Supplementary Note: Mutations in a Nanobody Directed at an NYN Domain-Containing Protein from Rhizophagus

The target is an NYN domain-containing protein from Rhizophagus; the sequence used may be one domain of it.

Target sequence: MATVNEGLLRIGNWIIMFDLGATALRRSYGSHSRAYQDISQIMAYYGFVRIQYSVYRHPTGCPLMIACAAIINIRGLHWTAGNFQGNPHVREIRIAIQRSQAMVMTPFVRGGPLPFIPLW

Starting nanobody sequence: QVQLQESGGGLVQAGGSLRLSCAASGTISSLNTMGWYRQAPGKEREFVAAIFSFGLPRYADSVKGRFTISRDNAKNTVYLQMNSLKPEDTAVYYCAVKIGNLLTFTVYDYWGQGTQVTVSS

Computed backbone of the complex, before any changes:
């Protein structure tokens, strides 16, 4: 029987922060604006609201698993795992509830290993 | 394991239409994306369209306005309605399903065997 990660049930006003390789995206696809639009649509579906250009927050609170579901859908985009000449399309993406603790999701969205879920 | 069954390819004259279907069987989490890629001879496989389980569609620029992706979640089936077909659309079309698992933080990619679409002038 699989063990549920209890950290995924933690309710919070989760923040998703990212940094895209705009030059790499333009070289690969001719534009980087679609990448921001793709992320915006996924975030809106999960109830996240943009508070800065590349920062989204869940204003009413949700389980961490909802933030993770958003990231899984971001990984499902056709452009997130890629790069242009070694320059990644997603340079950084994190889930946080406060500045001092963040769950780094960058390797996962690039097609990499399972992230560690911190104790929050 | 997920198995994909594609159908609907064939030969059609330019300006015509085809509808592709891909049925996914097996255990599929609610965290999934279904879509289509294509590969023409001598070219790399390219993204055509995808649709999230919550219904949000996505299209490559080259097909936007001509192709429509849709899905039936009860049947785990994705459809690609291809209208105003051009000879440049000739390719093998591959169904793709990405399935996420929150318990293991994994994403599994499944691919169909491909179906040939040939557009003649």
């Amino acid at each position: 029987m699989a063990t549920v990660n209890e950290g995924l049930l933690r309710i919070g006003n989760w923040i998703i922060m990212f940094d895209l390789g705009a030059t790499a995206l333009r070289r690969s696809y001719g534009s980087h604006s679609r990448a921001y639009q793709d992320i915006s649509q996924i975030m809106a579906y999960y109830g996240f609201v943009r508070i800065q250009y590349s920062v989204y927050r869940h204003p009413t609170g949700c389980p961490l698993m909802i933030a993770c579901a958003a990231i899984i859908n971001i990984r499902g985009l056709h452009w997130t795992a890629g790069n242009f000449q070694g320059n990644p399309h997603v340079r950084e993406i994190r889930i946080a509830i406060q500045r001092s603790q963040a769950m780094v999701m960058t390797p996962f969205v690039r097609g990499g290993p399972l992230p560690f879920i911190p104790l929050w | 394991q997920v198995q994909l069954q594609e159908s609907g390819g064939g030969l059609v004259q330019a300006g015509g239409s085809l509808r592709l279907s891909c049925a996914a069987s097996g255990t599929i989490s609610s965290l999934n994306t279904m879509g289509w890629y294509r590969q023409a001879p001598g070219k790399e496989r390219e993204f055509v369209a995808a649709i999230f389980s919550f219904g949000l569609p996505r299209y490559a620029d080259s097909v936007k306005g001509r192709f429509t992706i849709s899905r039936d979640n009860a049947k785990n089936t994705v459809y690609l309605q291809m209208n105003s077909l051009k000879p440049e659309d000739t390719a093998v079309y591959y169904c793709a399903v990405k399935i996420g698992n929150l318990l293991t933080f994994t994403v599994y990619d499944y691919w169909g065997q491909g179906t040939q679409v040939t557009v003649s002038s």

All complex structures here are computed models, and binding outcomes were inferred from those models, not measured. Residues are numbered sequentially along each chain.

1. Design 1 carries L56P in CDR2 of the starting nanobody, which is the first incumbent. It is predicted to bind much more weakly, and the incumbent stays. In the incumbent, binder Leu56 rests against target Gln41. With Pro56 the model no longer places the complex with confidence, so no new contacts can be read. Proline's rigid ring may disturb the loop that presents this side chain.

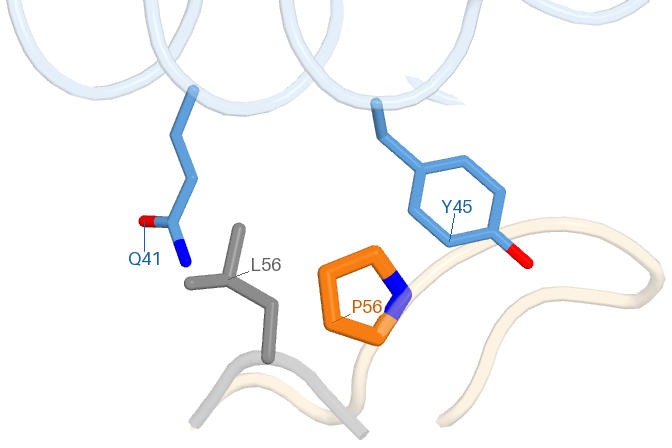
L56P in close-up, with the old side chain in gray, the new one in orange and target residues Gln41 and Tyr45 in blue. The close-ups each come from a single predicted structure, whose polar contacts are dashed; the text goes by what most predictions agree on, which may be fewer bonds.

2. Design 2 tests F52S, also in CDR2. Computed binding goes down sharply, and the mutation is dropped. Binder Phe52 lies against target Ile42, Asn73 and Leu77, a largely nonpolar surface. Ser52 leaves the model without a reliable binding arrangement. A plausible reason is that serine, small and polar, offers too little nonpolar surface here.

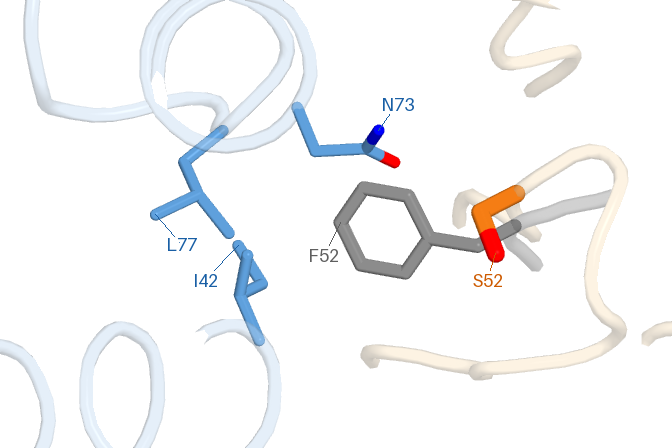
F52S in close-up, with target residues Ile42, Asn73 and Leu77.

3. Design 3 makes the mutation F54Y, two positions further along CDR2. It is predicted to bind far more weakly than the incumbent, which is retained. Phe54 of the binder stacks against target Tyr45. Tyrosine keeps the ring and adds a hydroxyl, yet the complex is no longer confidently modelled. The added polar group may be poorly accommodated, though without a dependable structure this stays tentative.

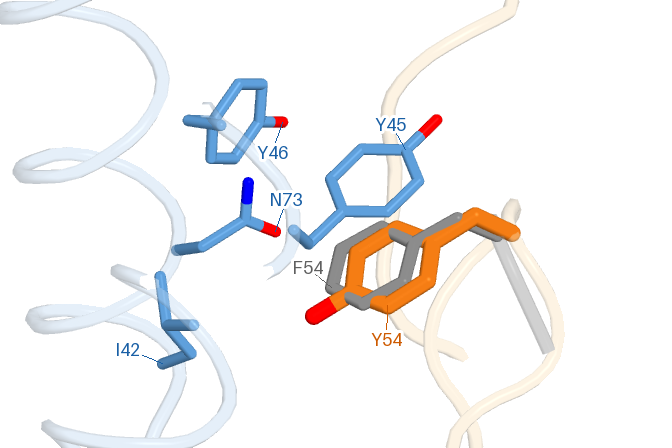
F54Y in close-up, laid onto the earlier design's pose, with target residues Ile42, Tyr45, Tyr46 and Asn73.

4. Design 4 returns to position 52 with F52L. This one is predicted to bind more tightly, and it becomes the incumbent. Binder Leu52 keeps its contact with target Ile42 but gives up those with Asn73 and Leu77, while neighboring binder Phe54 now reaches Ile42 as well. Leucine is smaller than phenylalanine but still nonpolar, which may let both side chains share this patch.

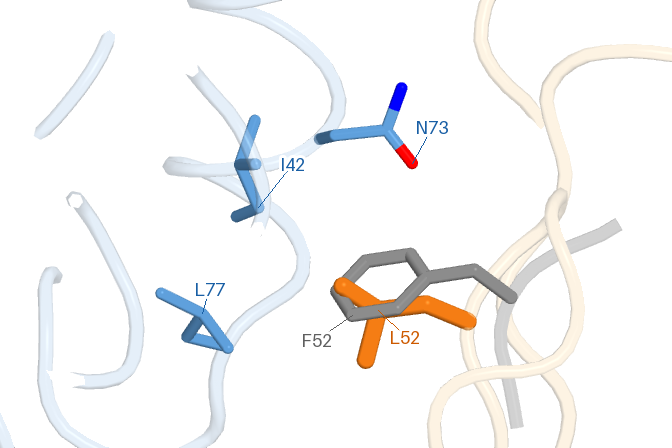
F52L in close-up, with target residues Ile42, Asn73 and Leu77.

5. Design 5 adds S53Y to the incumbent, between the two CDR2 residues just discussed. Computed binding goes down, and Ser53 is kept. In the incumbent, Ser53 makes only a glancing contact with target Asn73; Tyr53 settles on nothing in the target. Binder Lys98 also moves away from the like-charged target Arg75, which should not hurt in itself. The larger side chain may simply lack room.

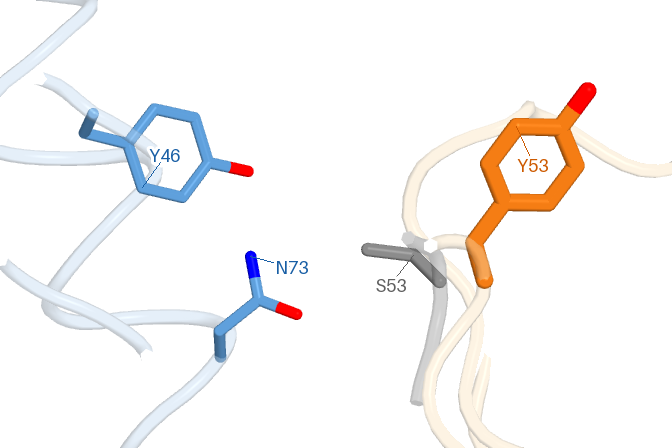
S53Y in close-up, with target residues Tyr46 and Asn73.

6. Design 6 repeats F54Y, now alongside Leu52. Again it is predicted to bind much more weakly, and the incumbent is unchanged. Binder Phe54 touches both Ile42 and Tyr45 of the target at this stage, and with Tyr54 no trustworthy placement emerges. As before, the extra hydroxyl may suit this mostly nonpolar contact badly.

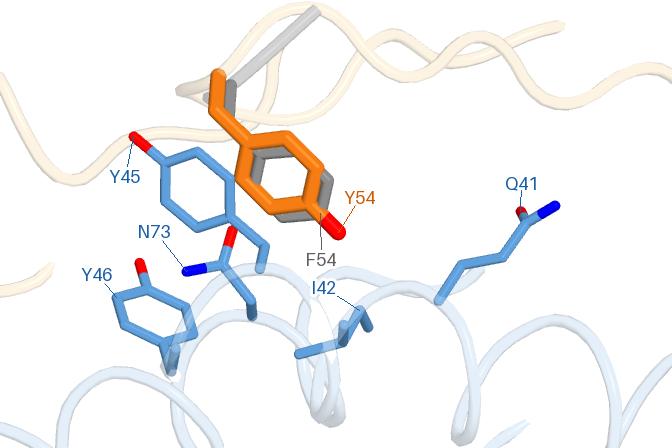
F54Y in close-up, with target residues Gln41, Ile42, Tyr45, Tyr46 and Asn73.

7. Design 7 moves to CDR3 with K98S. The mutation brings a large drop in computed binding and is not carried forward. Binder Lys98 lies along target Gly76 despite sitting near the positive charge of target Arg75. Ser98 would remove that repulsion, but the model loses confidence in the whole arrangement. The long lysine chain probably matters more here than the unfavorable charge.

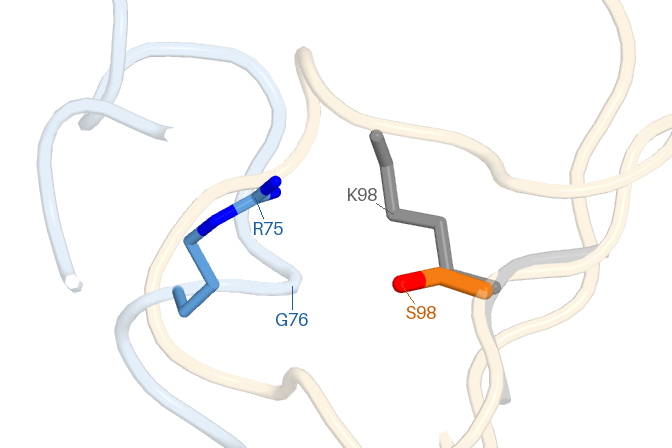
K98S in close-up, laid onto the earlier design's pose, with target residues Arg75 and Gly76.

8. Design 8 introduces V107N, further along CDR3. Predicted binding is far weaker, so Val107 remains. This binder valine contacts target Arg75 and Phe108. Once asparagine replaces it, the complex cannot be modelled with confidence. A polar amide is likely a poor partner for the aromatic face of Phe108.

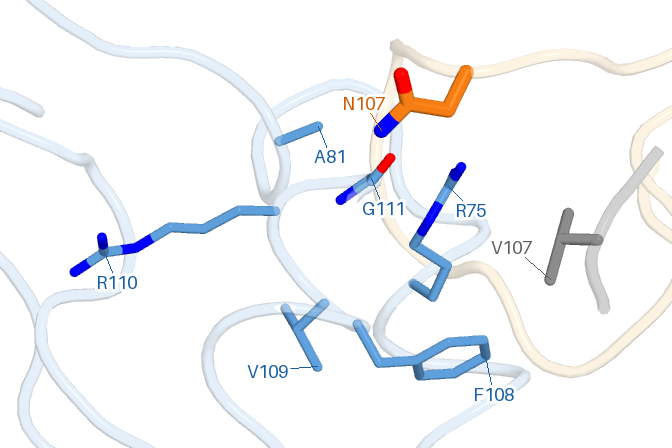
V107N in close-up, laid onto the earlier design's pose, with target residues Arg75, Ala81, Phe108, Val109, Arg110 and Gly111.

9. Design 9 replaces the CDR2 aromatic in a different way, with F54L. It, too, is predicted to bind much more weakly, and Phe54 stays. The incumbent's Phe54 meets target Ile42 and Tyr45; with Leu54, no firm structure is available to compare. Leucine is nonpolar but has no aromatic ring, and that loss may be what counts.

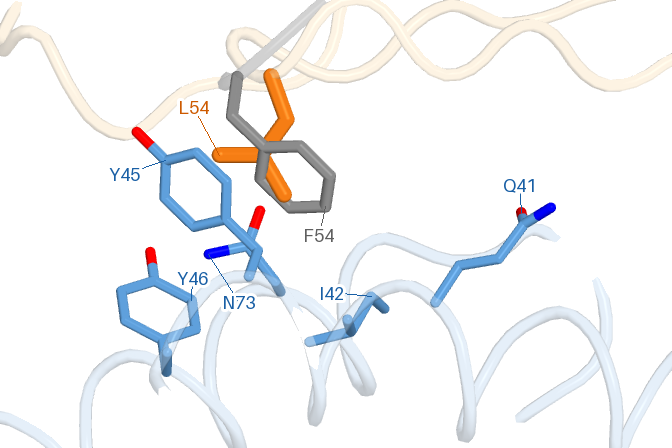
F54L in close-up, with target residues Gln41, Ile42, Tyr45, Tyr46 and Asn73.

10. Design 10 reverses a charge in CDR2 with R58E. Computed binding is essentially level with the incumbent, which is kept. Binder Arg58 forms a salt bridge with target Asp38 and a hydrogen bond with Gln41, but lies near like-charged Arg34. Glu58 instead sits near like-charged Asp38, contacts Leu77 and hydrogen-bonds to both the side chain and backbone of His78. Elsewhere, binder Leu103 gains contact with target Thr3. The new contacts may roughly offset the lost salt bridge.

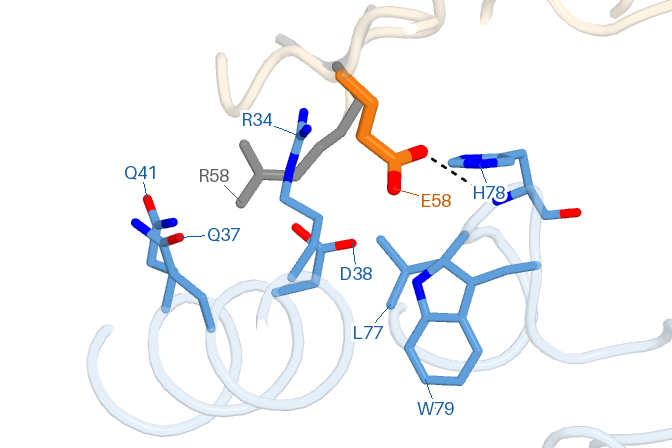
R58E in close-up, with target residues Arg34, Gln37, Asp38, Gln41, Leu77, His78 and Trp79.

11. Design 11 places V107F in CDR3. It is predicted to bind more tightly and becomes the incumbent, now with Leu52 and Phe107. Where Val107 touched target Arg75 and Phe108, Phe107 keeps Phe108 and adds Ile72 and Leu114. Binder Thr33 gains contact with Gly76, Lys98 moves away from Arg75, and Phe105 gives up Cys68. The larger aromatic side chain probably covers more of this nonpolar surface.

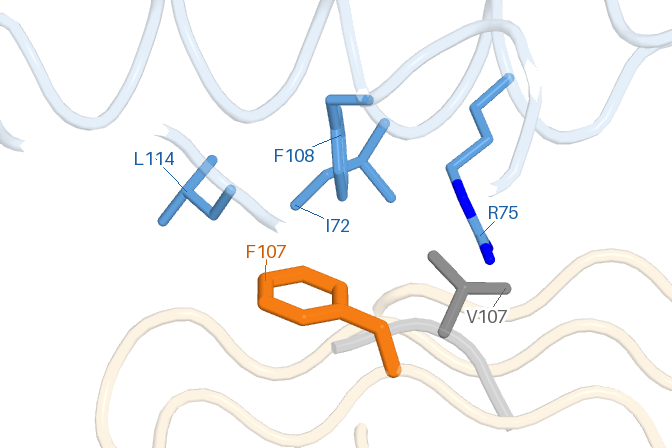
V107F in close-up, with target residues Ile72, Arg75, Phe108 and Leu114.

12. Design 12 tries L52S in CDR2 of the new incumbent. Computed binding falls steeply, and Leu52 is retained. That leucine lies against target Ile42; Ser52 yields no dependable complex. The result matches the earlier serine mutation at this position, again suggesting that a small polar group cannot stand in for nonpolar bulk.

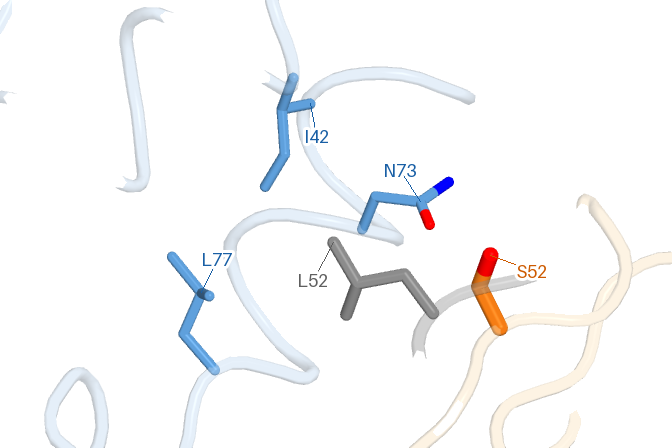
L52S in close-up, with target residues Ile42, Asn73 and Leu77.

13. Design 13 tests L52N at the same place. The mutation is predicted to weaken binding greatly, so the incumbent holds. Asparagine is closer to leucine in size than serine is, yet the contact with target Ile42 is not recovered in any confident model. Polarity, rather than size alone, may therefore be the problem.

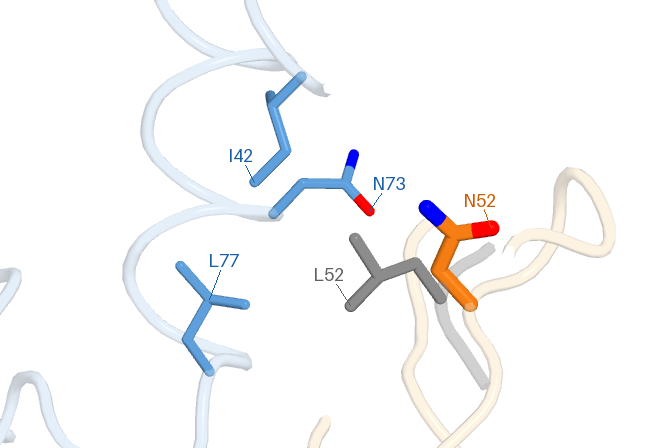
L52N in close-up, laid onto the earlier design's pose, with target residues Ile42, Asn73 and Leu77.

14. Design 14 carries L56N, back at the CDR2 position that faces target Gln41. It is predicted to bind far more weakly, and Leu56 stays. Here the new contact is visible: Asn56 hydrogen-bonds to Gln41, where Leu56 had packed against it. Binder Phe54 loses Asn73, while Leu102 gains Ala69. The polar contact apparently does not make up for leucine's nonpolar surface.

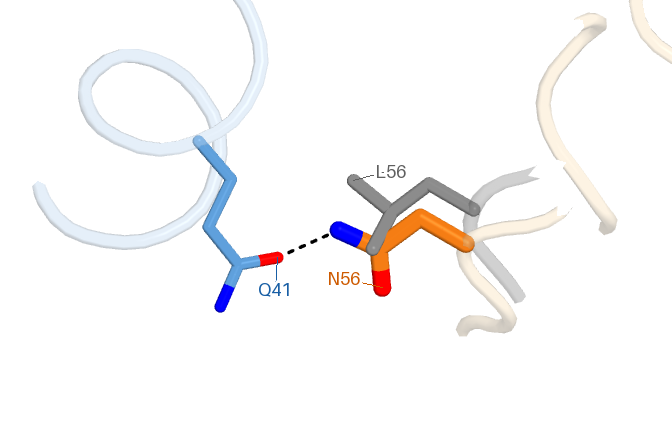
L56N in close-up, with target residue Gln41.

15. Design 15 makes the conservative mutation D109E near the end of CDR3. Computed binding goes up, and Glu109 joins Leu52 and Phe107 in the incumbent. Both the old aspartate and the new glutamate form a salt bridge with target Arg75. Around them, binder Leu52 gains Asn73, and Lys98 comes near Arg75 and hydrogen-bonds to the backbone of Gly76. In exchange, Ser53 loses a hydrogen bond to Asn73, Phe54 loses its contact with Asn73, and Leu102 loses Cys68. Glutamate's extra length may let the same charge pairing fit better.

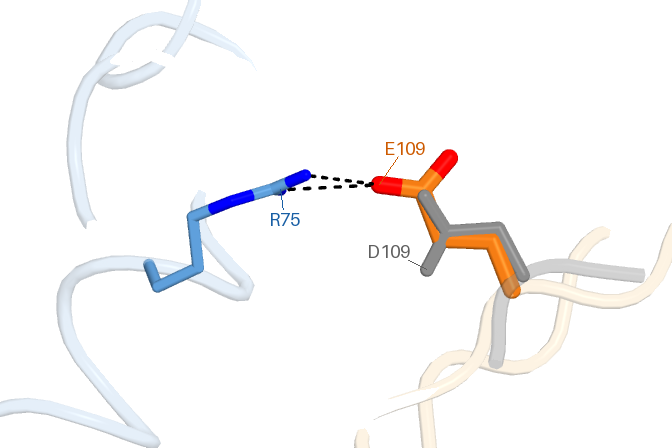
D109E in close-up, with target residue Arg75.

16. Design 16 puts F54L into this incumbent. Again the predicted binding is much weaker, and Phe54 is kept. The contacts alone do not account for it: Leu54 still touches target Ile42 and Tyr45, and adds Asn73. Binder Leu52 trades Asn73 for Leu77, Ser53 regains its hydrogen bond to Asn73, and Leu102 regains Cys68. Lys98, however, moves off Arg75 and loses its hydrogen bond to the Gly76 backbone. Loss of the aromatic ring remains a reasonable suspect.

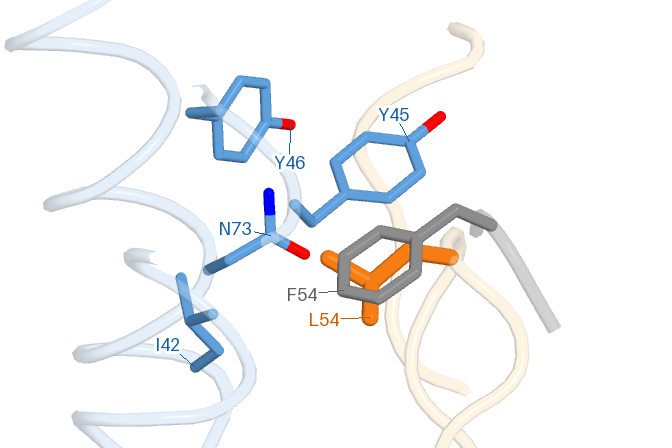
F54L in close-up, with target residues Ile42, Tyr45, Tyr46 and Asn73.

17. Design 17 enlarges a CDR3 side chain with L103F. There is next to no change in computed binding, and the incumbent stays. Binder Leu103 sits against target Val4, whereas Phe103 only grazes Met65. Lys98 loses its hydrogen bond to the Gly76 backbone, and Phe105 loses Leu8 and Cys68. Why these losses carry so little cost is not evident from the contacts.

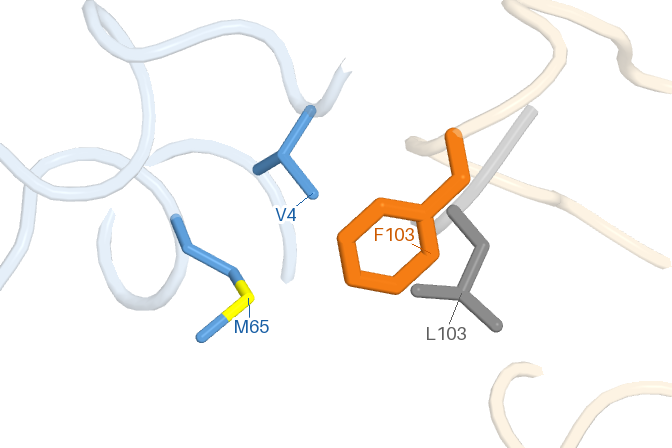
L103F in close-up, with target residues Val4 and Met65.

18. Design 18 reverses the charge at the end of CDR3 with E109R. It is predicted to bind far more weakly, and Glu109 remains. The salt bridge between Glu109 and target Arg75 disappears, and Arg109 finds no lasting partner on the target. Lys98 also loses its hydrogen bond to the Gly76 backbone, while Leu52 exchanges Asn73 for Leu77, Ser53 hydrogen-bonds to Asn73 and Phe54 gains Tyr46. Two positive charges facing each other would be expected to repel.

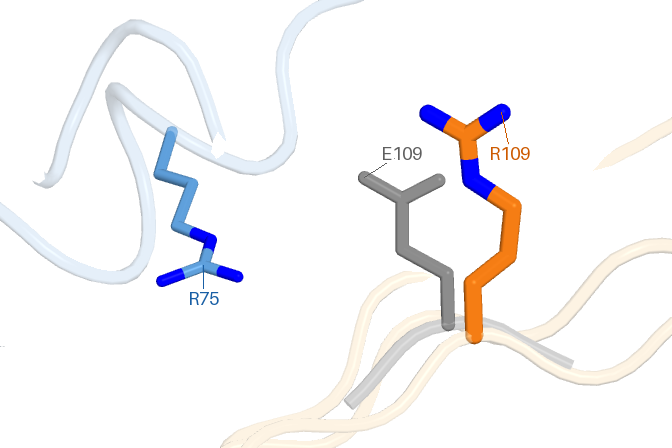
E109R in close-up, with target residue Arg75.

The overall best is the incumbent from Design 15, which combines F52L, V107F and D109E and is predicted to bind much more tightly than the starting nanobody.

Final nanobody sequence: QVQLQESGGGLVQAGGSLRLSCAASGTISSLNTMGWYRQAPGKEREFVAAILSFGLPRYADSVKGRFTISRDNAKNTVYLQMNSLKPEDTAVYYCAVKIGNLLTFTFYEYWGQGTQVTVSS

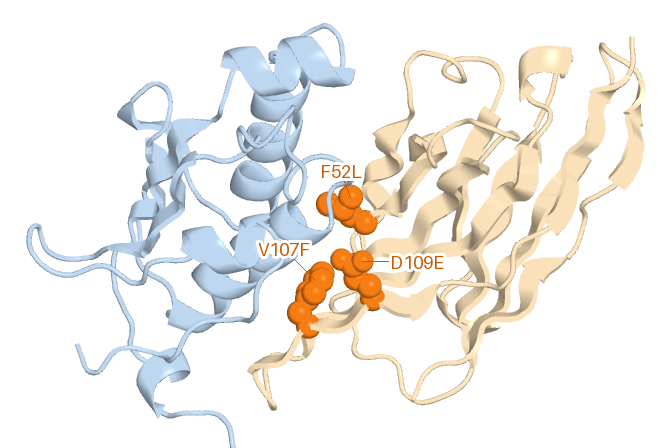
The whole final complex, with the target in pale blue, the binder in pale orange and the side chains that differ from the start as orange spheres.

Taken together, the predictions favor a binder that presents nonpolar side chains to the target's helical surface and places charge only where it has a partner. In CDR2, position 52 wants a medium-sized nonpolar residue against Ile42: leucine outperforms phenylalanine, while serine and asparagine fare badly. Position 54 favors phenylalanine against Ile42 and Tyr45; neither tyrosine nor leucine replaces it. Leucine at 56 is preferred to proline or asparagine beside Gln41, and Ser53 is better left small than changed to tyrosine.

In CDR3, position 107 rewards a large aromatic near Ile72 and Phe108 and rejects asparagine. Position 109 needs a negative charge for Arg75, with glutamate favored over aspartate and arginine strongly disfavored. Lys98 appears worth keeping for its contact with Gly76, though only serine was tried there. Positions 58 and 103 look more tolerant, each on the evidence of one mutation. Binder Phe105, which touches Leu8, Cys68, Met103, Leu114 and Ile117, and Leu31, which touches Ala69 and Ile72, also appear to support the interface, but neither was varied. What to avoid, on these predictions, is polar replacement at the nonpolar contacts and positive charge at 109 facing Arg75.